Substitutions in a nanobody against an ATP synthase delta/epsilon subunit

The surface covered by this nanobody was a stretch of beta strands and adjoining loops, part hydrophobic and part polar, on an ATP synthase delta/epsilon subunit beta-sandwich domain protein from Rikenellaceae. All structures and binding effects were predicted by computer rather than measured.

Target sequence: MIALTVISPGGLLCSAQVEKVTFPGAKGIFTVYPEHAPLISSLLPGTIEWIAADGNSGSVQVRAGCVRVHNDNVEACVEVQKEAEKNE

Starting nanobody: QVKLQESGGGLVQPGESLTLSCAVSVRDFRILGMGWYRQAPGKQREMVASILSLGIIAYLDSVKGRFTVSRDNTKNTVKLQMNSLKPEDTAIYYCNAIARKGVNVNQYWGQGTQVTVSS

In silico complex, binder last:
């Protein structure tokens, strides 16, 4: 399992154990599985998607960000794409 | 069990500085991140600064360049250096920890410390 933490200036977006997580990386879309090599990448506009330990999937739409992977820890700081959803 | 103890709040004048400190004590948990939130009267609690275990740092836009969060990994202590304080920084500041036990990840909170910047 991977410990996924995603934060933004507006707060914590995701804090979960996940089986895998996919990022819209600068060099293309990539997926992190357990035992992934260390990595640092910037993020392009797109979707971060994950499969949580409970079997449910999750996602967040981002405009930009960065991600760091080390020893099954995945940490990302992002700018979310959320203004179109503020009609509630 | 996760315990957070804040210190360093107080009353200051605009332009002055304060340092907040928080000791985070855990048993059977892995700390994934620590940071600071604040809540002014009549407003929602907002993240001020956060630092994750791999070194990712995030700040509230209005405090960038004035506030610095830091972590002592050997003591699980998080500090917030607040410079150039303004009246709008007046709030209760809460220490926050993101911690894992097994497959469960939750946020944990201190009791808060008051910061007042007189105008």
């Amino acid at each position: 399992m991977i410990a996924l933490t995603v934060i933004s200036p507006g707060g914590l977006l995701c804090s979960a154990q996940v089986e895998k997580v996919t990022f819209p990386g600068a060099k293309g879309i990539f997926t992190v599985y357990p035992e992934h090599a260390p990595l640092i990448s910037s993020l392009l506009p797109g979707t971060i998607e994950w499969i949580a330990a409970d079997g449910n999937s999750g996602s967040v739409q981002v405009r930009a960000g960065c991600v760091r992977v080390h020893n099954d820890n995945v940490e990302a700081c992002v700018e979310v794409q959320k203004e179109a959803e503020k009609n509630e | 069990q996760v315990k957070l103890q804040e210190s360093g709040g107080g009353l200051v004048q605009p332009g002055e500085s304060l340092t907040l400190s928080c000791a985070v004590s855990v048993r059977d948990f892995r700390i994934l991140g620590m940071g600071w939130y604040r809540q002014a009267p009549g407003k929602q609690r907002e993240m001020v600064a956060s630092i994750l275990s791999l070194g990712i740092i995030a700040y509230l836009d209005s405090v960038k360049g004035r506030f610095t969060v830091s972590r002592d990994n050997t003591k699980n202590t998080v500090k917030l250096q607040m410079n150039s304080l303004k009246p709008e920084d007046t709030a209760i500041y809460y220490c926050n920890a993101i911690a894992r036990k097994g497959v469960n990840v939750n946020q944990y909170w201190g009791q808060g410390t008051q910061v007042t910047v007189s105008s």

Residues are numbered sequentially along each chain, not by an antibody scheme. Each candidate was made from the best design so far, called the parent, and compared with it. Substitutions were always in the binder, mostly in its complementarity-determining regions (CDRs).

Candidate 1. R100G replaced Arg100 in CDR3, which grazed the target's Ala3 and Gln17. The thing to know about R100G is that it was predicted to weaken the interaction. The variant could not be placed reliably. So faint a contact hardly explains this, but glycine may have made the loop too flexible. The parent was kept.

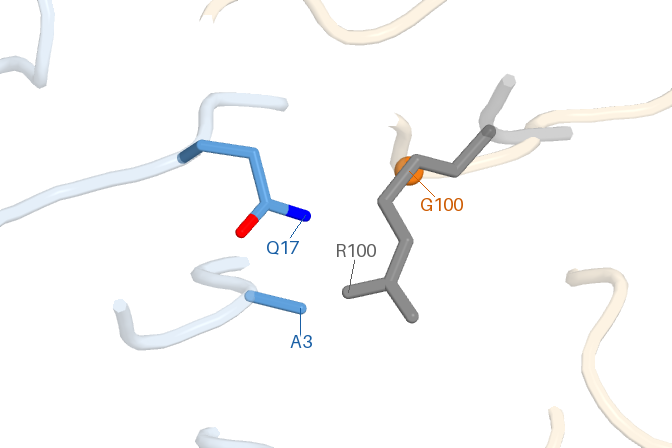
R100G beside target Ala3 and Gln17, with the old side chain gray, the new residue orange and the target's residues blue. Here and below, any dashes link polar atoms that lie close in one sampled model; the text goes by what most predictions agree on, which may be fewer bonds.

Candidate 2. M34L changed a CDR1 residue with no lasting target contact, while R100Q replaced the arginine near target Ala3 and Gln17. It seemed from the prediction that this variant bound more strongly, and it became the parent. Leu34 and Gln100 added no contacts themselves. Elsewhere, binder Leu32 settled against target Ala3, Met47 reached target Ile7, and Ser53 hydrogen-bonded to target Asn73. The binder may have seated better, though neither substitution can be credited alone.

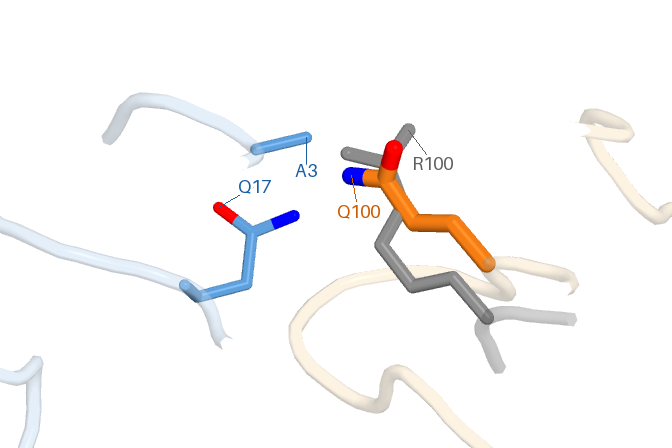
R100Q with target Ala3 and Gln17.

Candidate 3. I56Y altered Ile56 in CDR2, which lay against the target's Glu75, Ala76 and Cys77. Our model suggested that it hindered recognition, so it was dropped. The binder took a different pose, with Tyr56 hydrogen-bonding to the backbone of target Gly65 and touching Cys77 and Glu79. The ring was probably too large for the original arrangement, and the new bond evidently did not compensate.

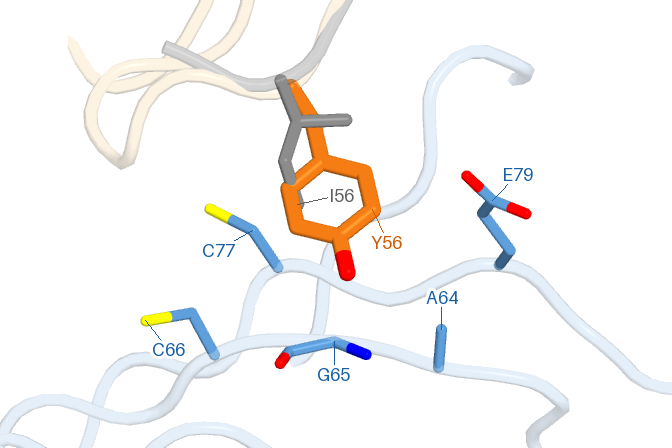
I56Y near target Gly65, Cys77 and Glu79, with the old binder superimposed on the new pose.

Candidate 4. L32T put a small polar residue in place of Leu32, the CDR1 side chain resting on target Ala3. Relative to the parent, it was predicted to disfavor complex formation and was discarded. Thr32 only skimmed target Thr5 and Glu75. Binder Arg30 and Gln100 gained hydrogen bonds to target Asn73 and Gln17, respectively, while Ser53 lost its bond to Asn73. Threonine was probably too short to cover Ala3.

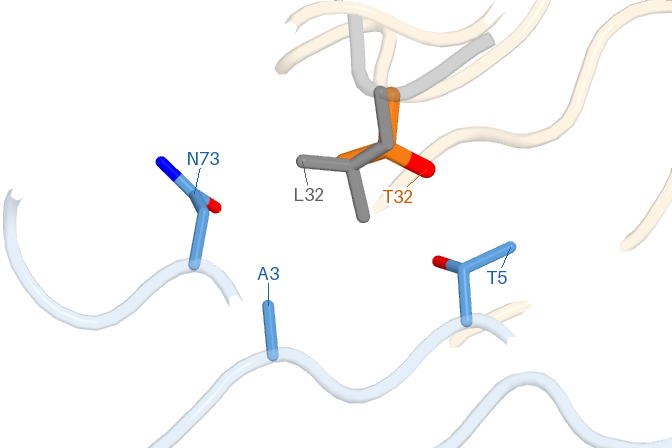
L32T with target Ala3, Thr5 and Asn73.

Candidate 5. I56V trimmed a methyl group from the isoleucine lying on target Glu75, Ala76 and Cys77. Should the binder carry I56V, the model indicated, its affinity would hold about steady. Val56 kept Glu75 and Cys77 and touched Arg68 instead of Ala76, while binder Gln100 hydrogen-bonded to target Gln17. A compact aliphatic side chain apparently sufficed, but without a gain Ile56 stayed.

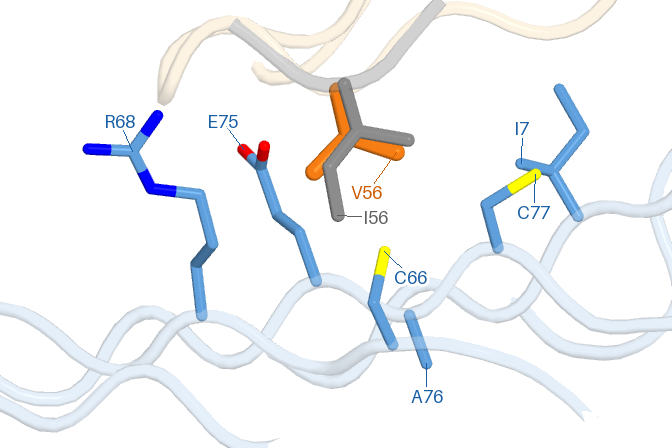
I56V among target Arg68, Glu75, Ala76 and Cys77.

Candidate 6. L52P replaced Leu52 in CDR2, which nestled against the target's Thr5, Ile7 and Glu75. In comparison to the parent, this binder showed a large loss of predicted affinity and was rejected. No dependable complex emerged. Proline likely gave up leucine's hydrophobic reach, and may have distorted the backbone of its neighbors Ser53 and Leu54, which hydrogen-bonded to the target.

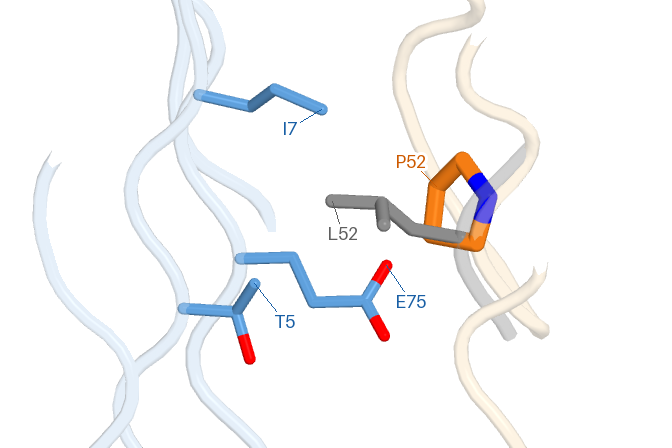
L52P superimposed on the parent's pose, with target Thr5, Ile7 and Glu75.

Candidate 7. G102Q added a polar side chain at Gly102 in CDR3, which just brushed target Gln17. The point about G102Q is that it left the predicted interaction essentially alone. Gln102 made the same faint contact, suggesting that its side chain found no partner. The parent was unchanged.

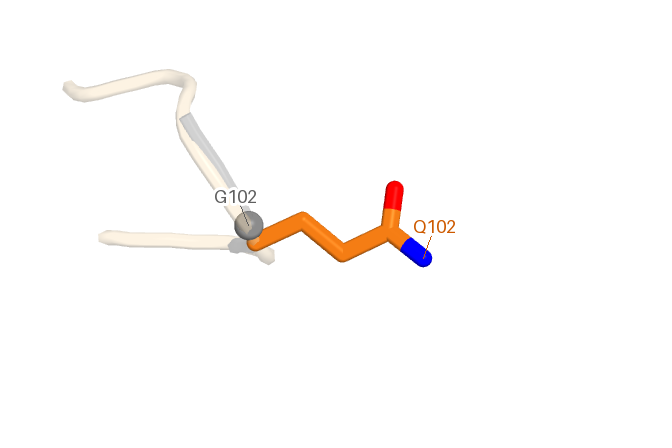
G102Q, with no target residue near enough to draw.

Candidate 8. L52H set an imidazole ring where leucine met target Thr5, Ile7 and Glu75. It seemed that this variant bound far less strongly in the model, and Leu52 was retained. Its position on the target was uncertain. Flat, polar histidine was presumably a poor match for a spot beside Ile7 that suited a branched hydrocarbon.

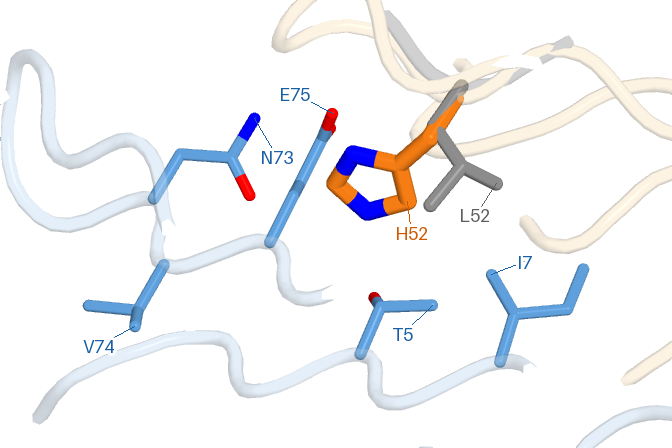
L52H superimposed on the parent's pose, with target Thr5, Ile7, Asn73 and Glu75.

Candidate 9. S50F enlarged Ser50 in CDR2, which lightly touched target Ile7. Our model suggested that S50F severely hindered recognition, and it went no further. No convincing binding arrangement was found. Although phenylalanine might suit Ile7 chemically, binder Met47, Leu52 and Ala58 already surrounded that residue, probably leaving no room for a ring.

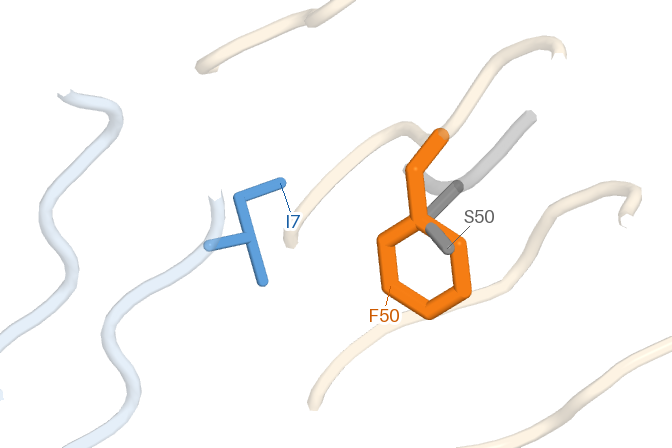
S50F with target Ile7.

Candidate 10. L32Y swapped the leucine on target Ala3 for tyrosine. Relative to the parent, it seemed to strongly disfavor the modelled complex and was set aside. The variant had no trustworthy pose. Taken with the threonine result, this suggested that the site needed a particular size and shape, which a long, rigid ring overshot.

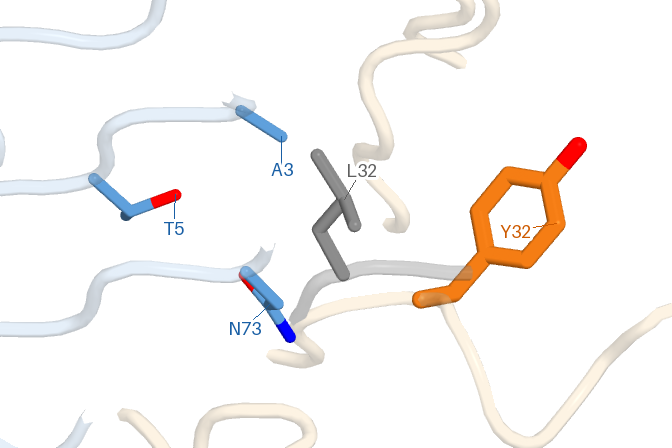
L32Y superimposed on the parent's pose, with target Ala3, Thr5 and Asn73.

Candidate 11. I57N made Ile57 polar, at a CDR2 position in marginal contact with target Cys77. With I57N in the binder, affinity was expected to fall, so the parent stood. The pose changed, and Asn57 had no persistent target contact. The small lost contact explains little; isoleucine, which favors extended backbone, may have helped hold CDR2 in shape.

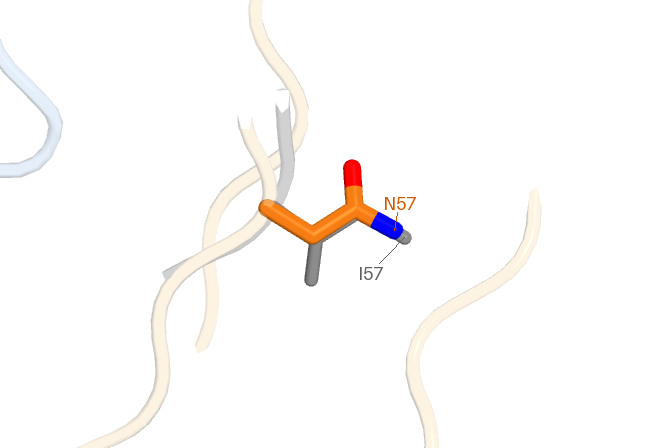
I57N with the old binder superimposed on the new pose and no target residue near enough to draw.

Candidate 12. L32V shortened the leucine covering target Ala3 while keeping it hydrophobic. In comparison to the parent, the variant showed a steep drop in computed affinity and was not kept. It could not be docked with confidence. Hydrophobicity alone was apparently insufficient, and leucine's length and branching probably mattered. The contacts do not explain why valine fared worse than threonine.

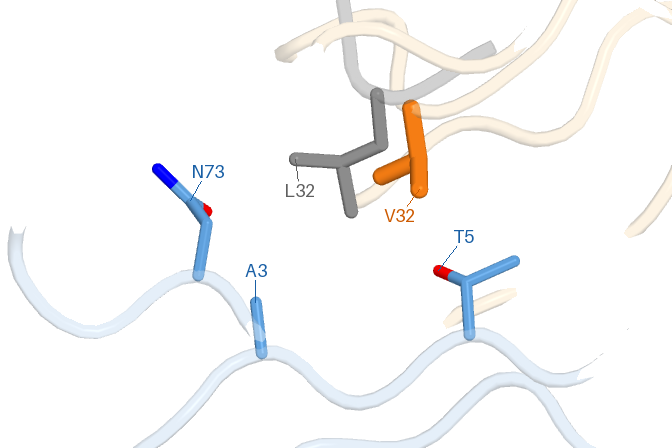
L32V with target Ala3, Thr5 and Asn73.

Candidate 13. L52F and V103F introduced phenylalanine both at the leucine against target Thr5, Ile7 and Glu75 and at Val103 in CDR3, which grazed target Gln17. The thing to know about this pair is that it greatly weakened the predicted interaction. No reliable pose resulted, and both substitutions were dropped. The earlier losses at position 52 make L52F a plausible cause, but the effects could not be separated.

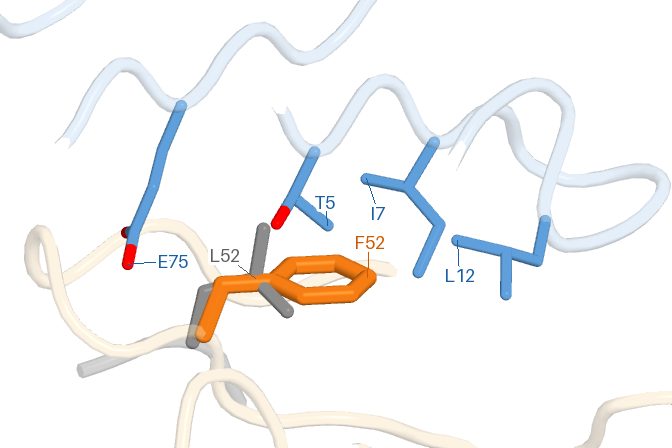
L52F superimposed on the parent's pose, with target Thr5, Ile7, Leu12 and Glu75.

Candidate 14. V103L lengthened the valine at the fringe of target Gln17. It seemed that this variant bound more strongly in the model, making it the new parent. Leu103 lightly touched target Met1 as well as Gln17. Binder Gln100 gained a hydrogen bond to Gln17, while Ile56 lost contact with target Ala76. Reaching toward hydrophobic Met1 may have helped, though such light contacts are only a partial explanation.

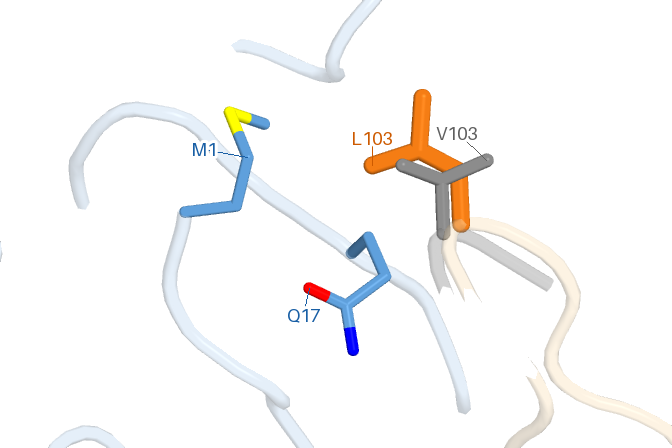
V103L with target Met1 and Gln17.

Candidate 15. V105I added a methyl group to Val105 in CDR3, which sat against the target's Ser15 and Ala16. Our model suggested that it enhanced recognition, and it was carried forward. Ile105 contacted target Ala3, Ala16 and Gln17, and the hydrogen bond to Gln17 passed from binder Gln100 to a backbone bond involving Gly102. The longer side chain probably filled the space between the alanines better.

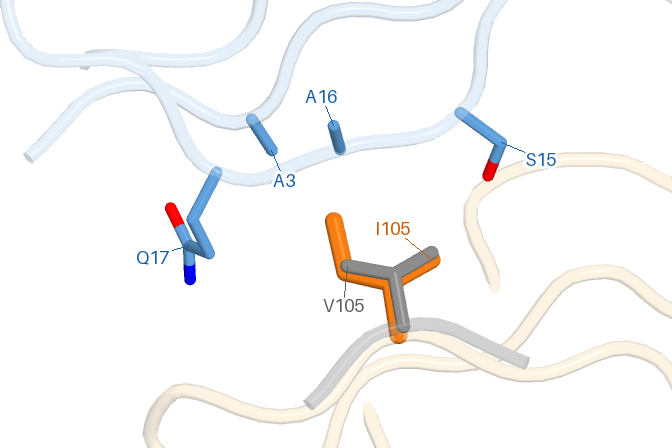
V105I among target Ala3, Ser15, Ala16 and Gln17.

Candidate 16. G55P replaced Gly55 in CDR2, which only skirted target Glu75. Relative to the parent, it was predicted to disfavor complex formation heavily and was abandoned. The binder could not be positioned with any certainty. Glycine permits backbone angles that proline cannot adopt, so the turn presenting binder Ser53 and Leu54 to the target was probably disrupted.

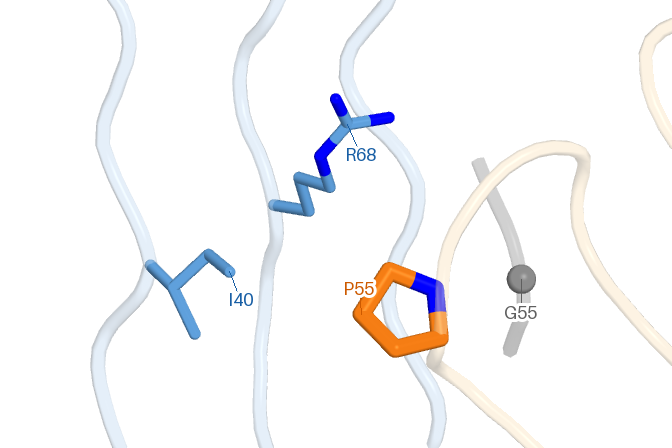
G55P with target Ile40 and Arg68.

Candidate 17. G102V changed the glycine that now made a backbone hydrogen bond with target Gln17. Should the binder carry G102V, the prediction ran, its affinity would stay about level. Val102 lost that bond and merely brushed Gln17. As with glutamine, the side chain seemed to matter little, and the bond appeared dispensable. The parent was kept.

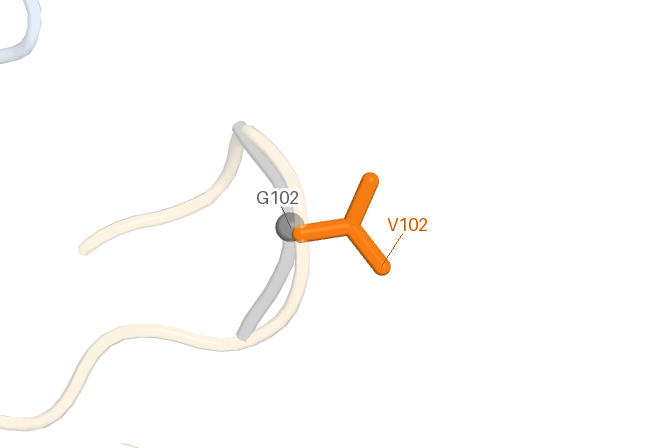
G102V, with no target residue near enough to draw.

The best design overall was candidate 15, carrying M34L, R100Q, V103L and V105I. It was predicted to bind far better than the starting nanobody, with moderate confidence in the modelled interface.

Final sequence: QVKLQESGGGLVQPGESLTLSCAVSVRDFRILGLGWYRQAPGKQREMVASILSLGIIAYLDSVKGRFTVSRDNTKNTVKLQMNSLKPEDTAIYYCNAIAQKGLNINQYWGQGTQVTVSS

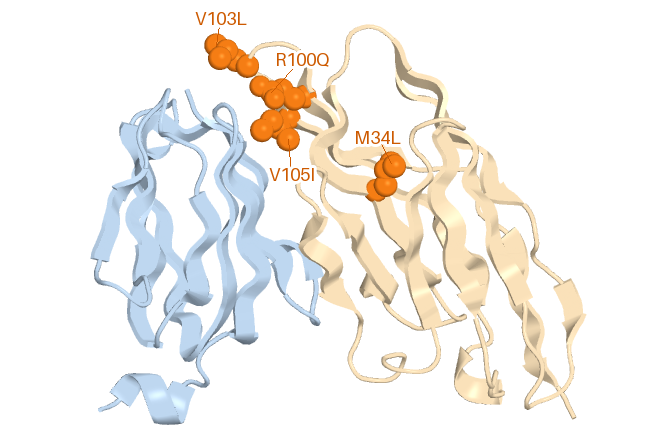
The final complex, with the target pale blue, the binder pale orange and the side chains that differ from the start as orange spheres.

For this target, the predictions favored aliphatic side chains of closely matched size around a hydrogen-bonding CDR2 turn. Binder Leu52, Ala58 and framework Met47 covered target Ile7, while Ile98 and Gln107 met target Leu12. Ser53 hydrogen-bonded to target Asn73 and Glu75, and Leu54 made backbone bonds with Arg68 and Glu75. Of these positions only 52 was varied, and leucine was preferred. Position 32 also favored leucine, over target Ala3, and position 56 accepted isoleucine or valine beside target Cys77.

In CDR3, the predictions favored modest hydrophobic growth: Leu103 toward target Met1, and Ile105 between target Ala3 and Ala16. Position 102 was tolerant, and Gln100 was favorable in company with Leu34. The predictions argued against aromatic rings at binder positions 32, 50, 52 and 56, shorter side chains at 32, proline at 52 or 55, asparagine at 57 and glycine at 100.